# Design review: a minibinder for mouse C-type lectin domain family 4 member K

The binder covers an aromatic-rich surface on the C-type lectin domain of mouse C-type lectin domain family 4 member K, made up of a strand, the loop leading into it and parts of nearby helices.

Target sequence: FSGNFYYFSRTPKTWYSAEQFCISRKAHLTSVSSESEQKFLYKAADGIPHWIGLTKAGSEGDWYWVDQTSFNKEQSRRFWIPGEPNNAGNNEHCANIRVSALKCWNDGPCDNTFLFICK

Starting binder, 92 residues: QGFGLSREILERIRRLLERMVNAPGEVSVRPIRRRVQRFLNRNGNPEVRVRIRVFEEEDDPEAEIHVILIDPDGAVWIFSQRAPKGRVDRRQ

Backbone model:
């Protein structure tokens, strides 16, 4: 977190298109490894939904960070909006920062278009 | 690149910022902004703007320093660094 650059997009994209954009800049959609990083990100996102690098393979797969940072499910529970991830419609396999609070992650369809954050 | 700052320029700025923030003594916002802007100007990026914000909370002994690079299209790169409050001069 500290000592990193983060890119905040102006143009919304689907989750995969956002990750491809980040890769083109030799980055990935951002991971979140600490409460301090989460707070920095949700403040900068300013209440506008932004894709982050958290995704899963299908309804039965585990969540993982696309940048290969280790995902700790227990330590990350504090970052989900209450009741999330809910996998509404069995098609919500990508996560976004949705609100300006520590509990700010929401799962949603990867084909939704949001602003996004690269690291 | 026709889109924003290259990874190589960003890495060079990151190393510059680490040197300035980790050096002994005071971390002053105005010299940091001026140095980064001069670097950008000299390296083909004069239209990128530099803004610095400092965030402090009463119960946190550290300040959070954001160095914000704004390209002409309004997209931003943000470098974040924490430093002890007593070391940071916020004057711009």
């Amino acid at each position: 977190f500290s000592g990193n650059f983060y890119y905040f997009s102006r143009t919304p994209k689907t989750w995969y298109s956002a990750e491809q954009f980040c890769i083109s800049r030799k980055a990935h959609l951002t991971s979140v490894s600490s409460e301090s990083e989460q707070k920095f990100l949700y403040k900068a996102a300013d209440g506008i939904p932004h894709w982050i690098g958290l995704t899963k393979a299908g309804s039965e797969g585990d969540w993982y960070w696309v940048d290969q940072t280790s995902f700790n499910k227990e330590q990350s529970r504090r970052f989900w909006i209450p009741g999330e991830p809910n996998n509404a419609g069995n098609n919500e396999h990508c996560a976004n920062i949705r609100v300006s609070a520590l509990k700010c992650w929401n799962d949603g369809p990867c084909d939704n278009t949001f602003l996004f954050i690269c690291k | 690149q026709g889109f924003g700052l290259s990874r190589e320029i960003l890495e060079r700025i990151r190393r510059l910022l680490e040197r300035m923030v980790n050096a002994p003594g005071e971390v002053s916002v105005r010299p940091i902004r001026r140095r980064v802007q001069r670097f950008l100007n000299r390296n083909g990026n004069p239209e990128v703007r530099v803004r610095i914000r400092v965030f402090e909370e009463e119960d946190d002994p550290e300040a959070e320093i954001h160095v914000i690079l704004i390209d002409p299209d309004g997209a931003v790169w943000i470098f974040s660094q924490r430093a002890p409050k007593g070391r940071v001069d916020r004057r711009q």

The binder's third strand pairs with the backbone of target Y6 and F8, while its first helix lies against target F5. Target residues are always labelled as such; all others are the binder's. Every structure here, and every judgment of whether binding rises, falls or holds, is computed rather than measured.

## 1. Positions 14, 75 and 81

The predicted affinity conferred by R to L at position 14, A to M at position 75 and Q to T at position 81 trails that of the start, which remains the running best. Originally, R14 touches target G3 and F5, A75 meets target Y7, and Q81 hydrogen-bonds to target S2. The mutant cannot be placed reliably, and no single edit can be blamed.

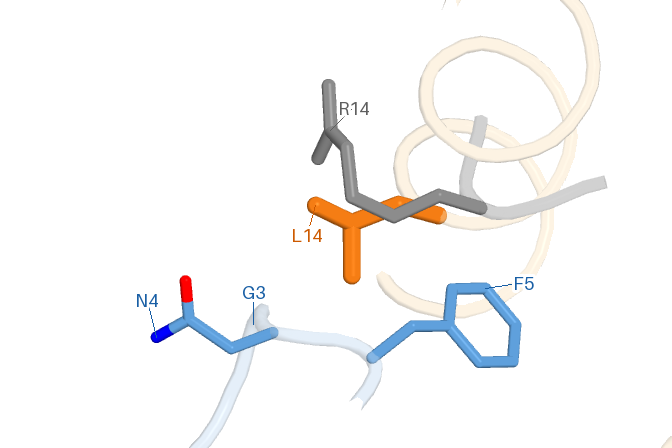
R to L at position 14, with the old side chain gray, the new one orange and target G3, N4 and F5 blue. Dashes in these pictures mark polar contacts in a single prediction; the text counts only contacts that most of the models share.

## 2. Position 64

With E to M at position 64, predicted affinity sinks far below the running best. E64, on the second strand, rests against target F1. Methionine might seem a natural partner for that ring, yet no dependable complex emerges, suggesting that charge or polarity matters here.

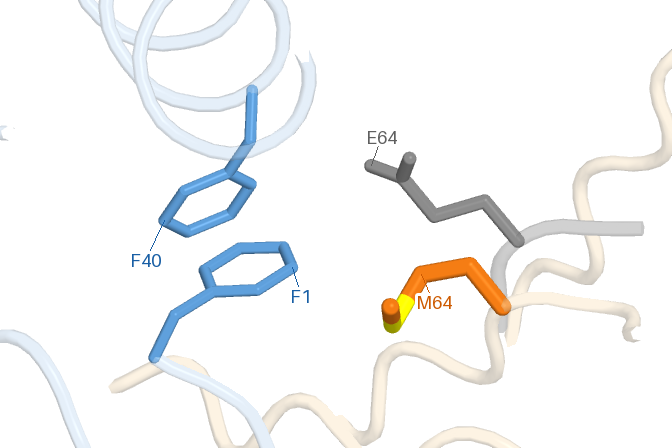
E to M at position 64, near target F1 and F40.

## 3. Position 14

Set against the running best, the mutant with R to N at position 14 is a stronger predicted binder, and it is carried forward. Like arginine, N14 lies against target F5, but it adds a hydrogen bond to the backbone of target G3. The short amide may let the first helix settle differently: R7 and E11 gain contact with target F5 as I13 and L69 lose it, and R7 hydrogen-bonds to the backbone of target K26.

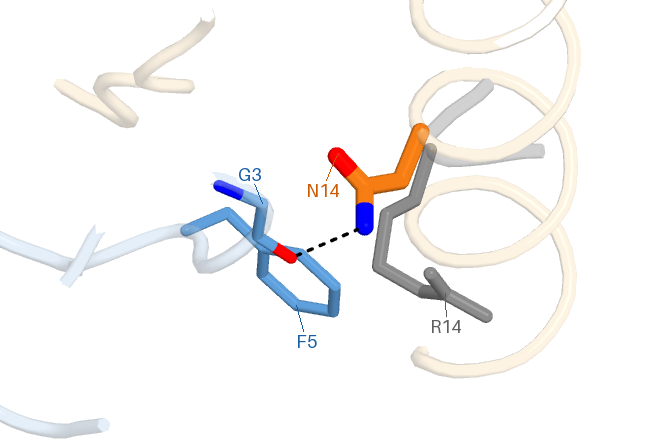
R to N at position 14, beside target G3 and F5.

## 4. Position 10

Next to the running best, the mutant with L to F at position 10 is predicted to bind far worse. L10, in the first helix, sits against target F5. The mutant has no convincing placement, perhaps because the larger, rigid ring crowds this contact.

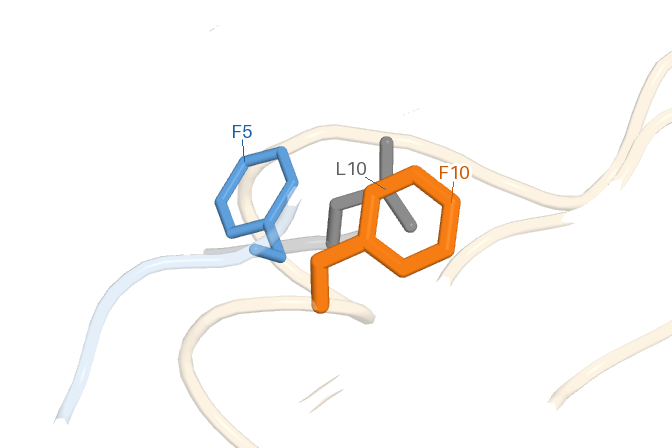
L to F at position 10, beside target F5.

## 5. Position 18

Here E to Q at position 18 is examined. Predicted binding is enhanced, and the edit is kept. E18, in the first helix, has no stable target contact, and Q18 only grazes target G3, while E64 loses its packing against target F1. Removing a charge may help, but these contacts do not explain the gain.

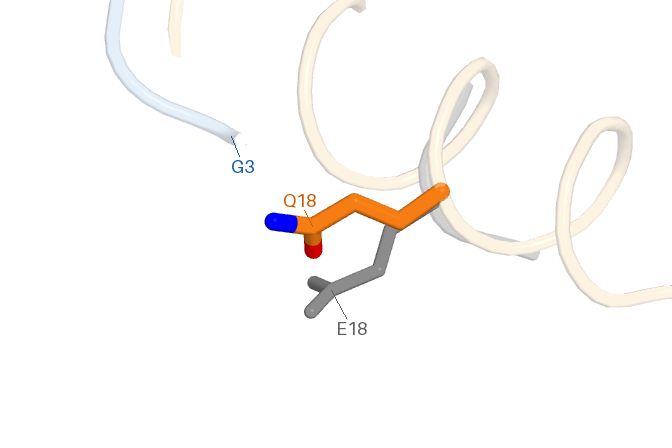
E to Q at position 18, near target G3.

## 6. Position 64

Here is what E to I at position 64 does: it sharply lowers predicted affinity. E64 now only brushes target F1 and F40, yet isoleucine leaves no trustworthy complex. As with methionine, the cost may come from losing the acidic group.

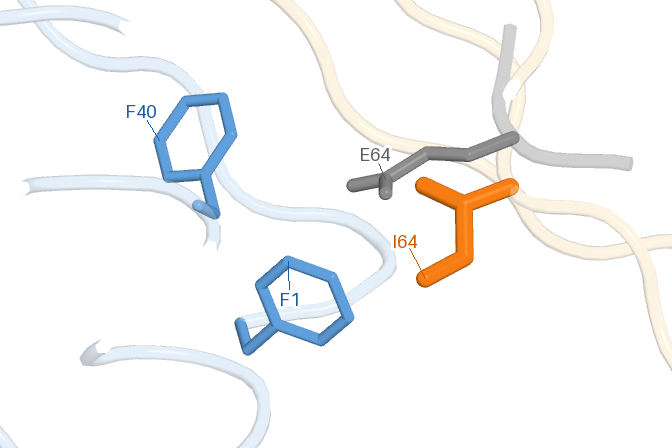
E to I at position 64, near target F1 and F40.

## 7. Positions 78, 79 and 80

The modelled affinity conferred by I to M at position 78, F to D at position 79 and S to V at position 80 falls far short of the running best. Beforehand, I78 contacts target F8 and F40, F79 meets target F5, and S80 pairs with the backbone of target G3 and N4. The mutant's binding mode is unresolved. A charge beside target F5 could be costly, but that edit is not isolated.

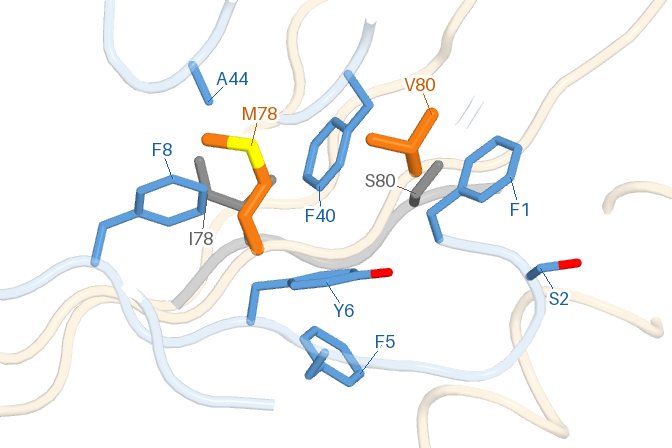
I to M at position 78 and S to V at position 80, with target residues including F1, Y6, F8 and F40.

## 8. Position 11

With E to D at position 11, affinity is expected to drop below the running best. E11 leans on target F5 from the first helix, whereas D11 scarcely reaches it. Both carry the same charge, so glutamate's extra methylene probably supplies useful packing.

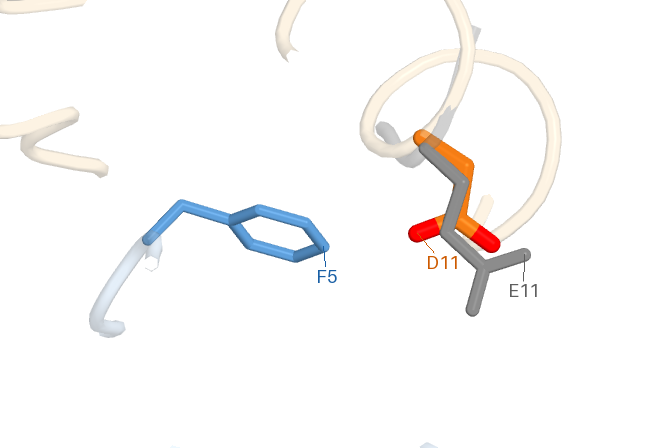
E to D at position 11, beside target F5.

## 9. Position 3

The mutant with F to V at position 3, set against the running best, is a roughly equivalent predicted binder and is not adopted. F3, in a loop, touches target R25, while V3 finds no lasting partner. That contact appears dispensable.

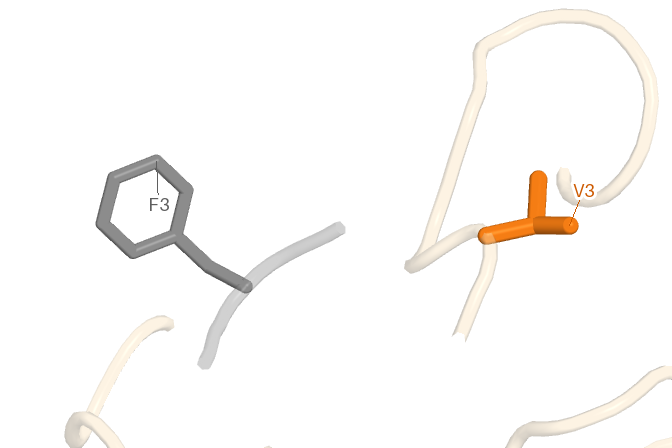
F to V at position 3, with the old binder laid onto the new pose and no target residue close enough to draw.

## 10. Positions 14, 66 and 77

Next to the running best, the mutant with N to D at position 14, H to L at position 66 and W to F at position 77 is computed to bind far worse. The edits replace residues that engage target G3 and F5 (N14), target F40 (H66) and target F5, Y6 and Y7 (W77). No reliable complex results. Aspartate lacks asparagine's side-chain hydrogen-bond donor, though any of the edits could be responsible.

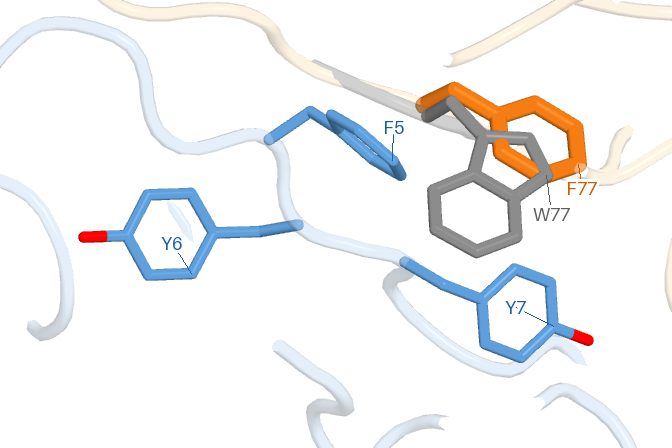
W to F at position 77, beside target F5, Y6 and Y7.

## 11. Positions 7, 18 and 64

Here R to V at position 7, Q to H at position 18 and E to M at position 64 are examined. Predicted binding is greatly diminished. In the running best, R7 lies against target F5, while Q18 and E64 make only glancing contacts. The mutant's placement is uncertain. Methionine at 64 is damaging alone in mutant 2 and may be enough to explain this loss.

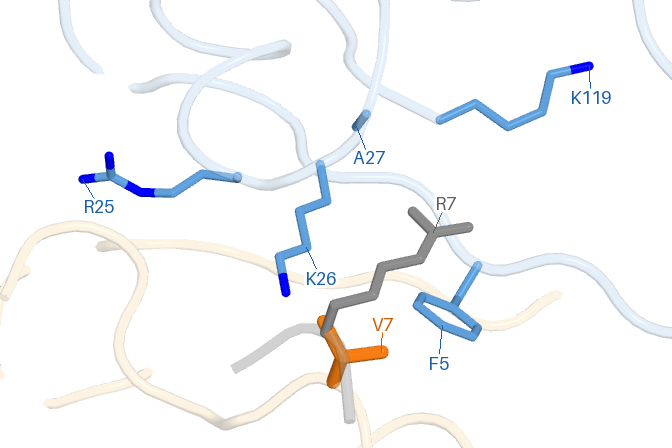
R to V at position 7, with target residues including F5, R25 and K26.

## 12. Position 77

Changing W to I at position 77 keeps predicted affinity about the same, and W77 stays. On the third strand, I77 retains tryptophan's contacts with target F5 and Y7 but gives up target Y6. A smaller hydrophobic side chain seems sufficient, even without a ring.

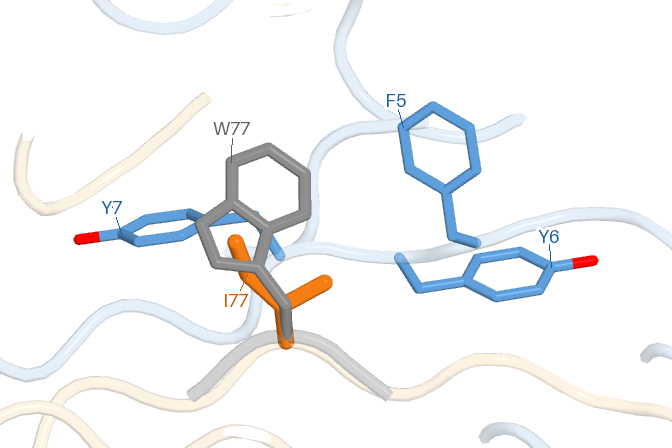
W to I at position 77, beside target F5, Y6 and Y7.

## 13. Position 78

The computed affinity conferred by I to V at position 78 trails that of the running best. Both residues pair with the backbone of target Y6 and touch target F8 and F40. Valine is one carbon smaller and probably fills the space by those rings less completely.

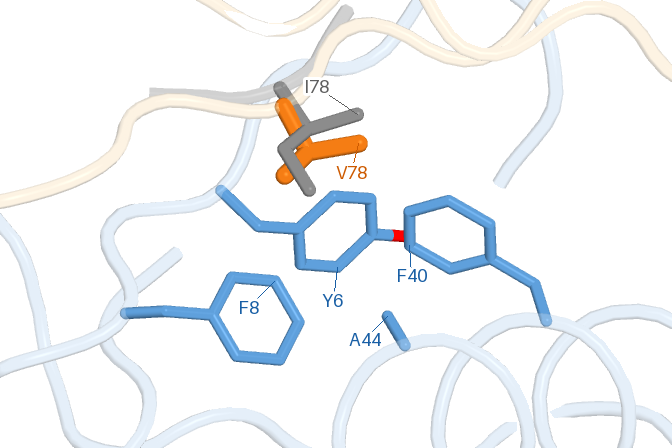
I to V at position 78, among target Y6, F8, F40 and A44.

## 14. Position 78

With I to E at position 78, predicted affinity falls far below the running best. E78 keeps isoleucine's partners, but S80 loses its backbone hydrogen bond to target G3. Burying a carboxylate against target F8 and F40 likely strips away water without compensation.

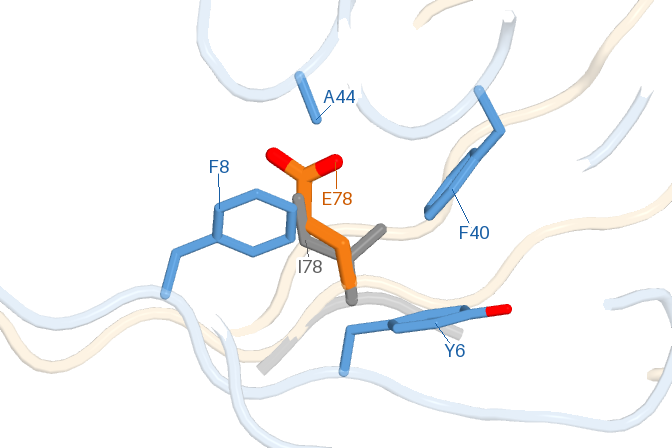
I to E at position 78, among target Y6, F8, F40 and A44.

## 15. Position 71

Set against the running best, the mutant with D to L at position 71 is a far stronger predicted binder and takes its place. D71, on the second strand, has no persistent target contact. L71 lightly touches target Y7, A75 gains target S9, and F3 leaves target R25. Replacing a charge near an aromatic ring may help, though the gain is larger than these contacts suggest.

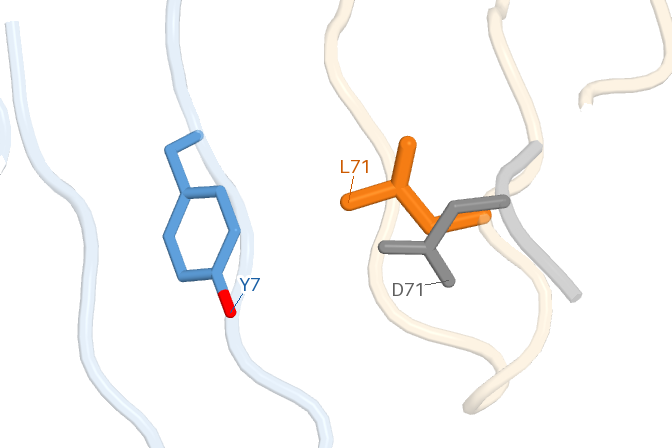
D to L at position 71, near target Y7.

## 16. Position 10

Next to the running best, the mutant with L to V at position 10 is expected to bind worse. V10 still meets target F5, but its shorter, beta-branched side chain may cover the ring less well and suit the helix less than leucine does.

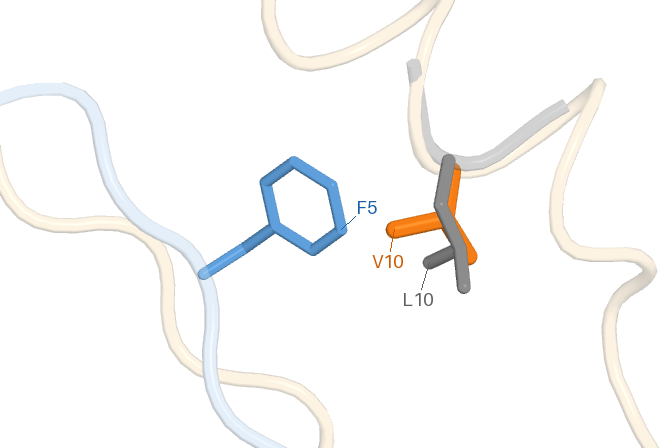
L to V at position 10, beside target F5.

## 17. Position 10

Here L to F at position 10 is examined with Q18 and L71 in place. Modelled binding is severely diminished. Where leucine fits against target F5, phenylalanine again yields no credible arrangement, consistent with a poor match in shape.

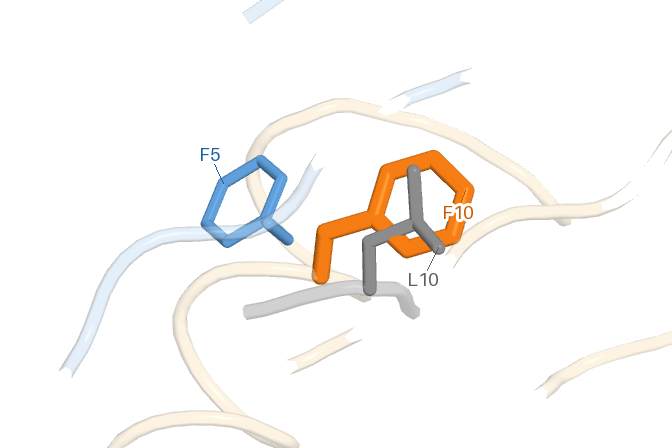
L to F at position 10, with target F5.

## 18. Positions 41, 64 and 80

Together, N to D at position 41, E to D at position 64 and S to P at position 80 raise predicted affinity, and all are carried forward. Position 41, in the second helix, has no regular target contact before or after. D64 stays acidic but loses the faint contacts with target F1 and F40. P80 gives up serine's backbone hydrogen bonds to target G3 and N4, keeps target F1 and F40, and adds target Y6, while R82 gains target F1. Proline's fit among aromatic rings may outweigh the lost bonds, but no mutant tests it alone.

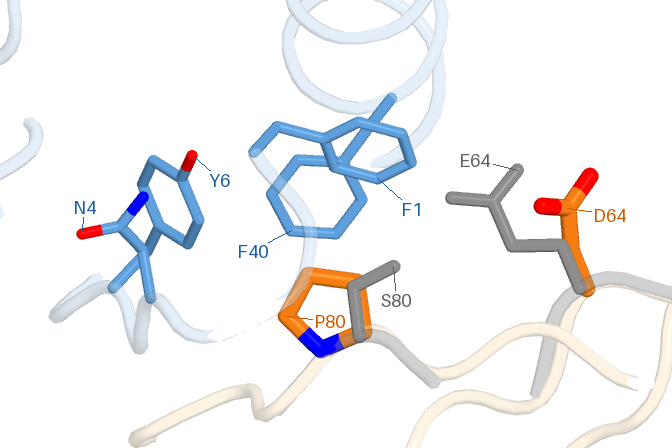
S to P at position 80 and E to D at position 64, with target F1, N4, Y6 and F40.

## 19. Position 10

The predicted affinity conferred by L to F at position 10, now alongside D41, D64 and P80, trails that of the running best. This time the complex is defined, with F10 taking leucine's place against target F5. N14 shifts its packing from target F5 to target G3, suggesting that the ring displaces its neighbour. New contacts from F55 to target K43 and from D60 to target K39 apparently do not compensate.

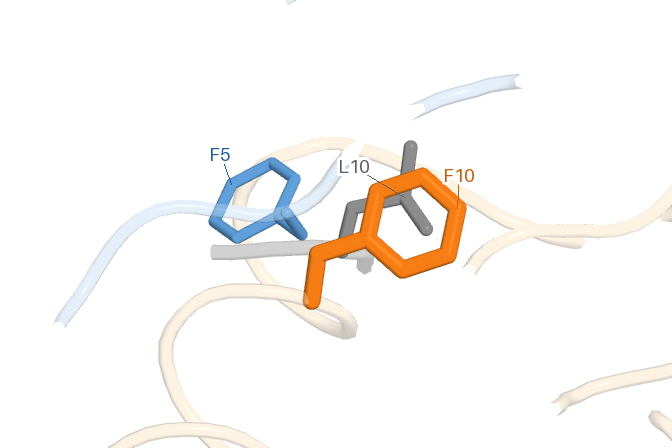
L to F at position 10, next to target F5.

## What this target wants from a binder

The best design overall is mutant 18, predicted to bind far better than the start. It carries N14, Q18, D41, D64, L71 and P80, and its interface is modelled with confidence.

Final sequence: QGFGLSREILERINRLLQRMVNAPGEVSVRPIRRRVQRFLDRNGNPEVRVRIRVFEEEDDPEADIHVILILPDGAVWIFPQRAPKGRVDRRQ

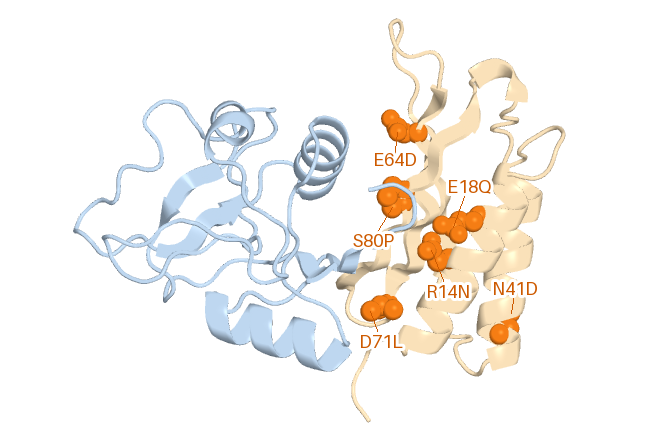
The whole final complex, with the target pale blue, the binder pale orange and side chains that differ from the start as orange spheres.

The predictions favor a strand that pairs with target F8 and Y6 through V76 and I78 and offers nonpolar side chains to the surrounding rings. Position 78 does best with isoleucine, while position 77 accepts tryptophan or isoleucine. Leucine is strongly preferred to aspartate at 71. Proline fits at 80, although its support comes from a combined mutant. H66 against target F40, F79 against target F5, R82 against target F1, and the salt bridges from E57 to target K39 and K43 also line the interface, but none is tested alone.

On the first helix, the predictions favor surrounding target F5 with R7, leucine at 10, glutamate at 11 and asparagine at 14, which also bonds to the backbone of target G3. Neutral glutamine is preferred to glutamate at 18.

They argue against phenylalanine or valine at 10, shorter side chains at 11 or 78, and a negative charge at 78. They also favor keeping position 64 acidic: despite its scant contact with the target, methionine or isoleucine there brings a large loss in predicted binding.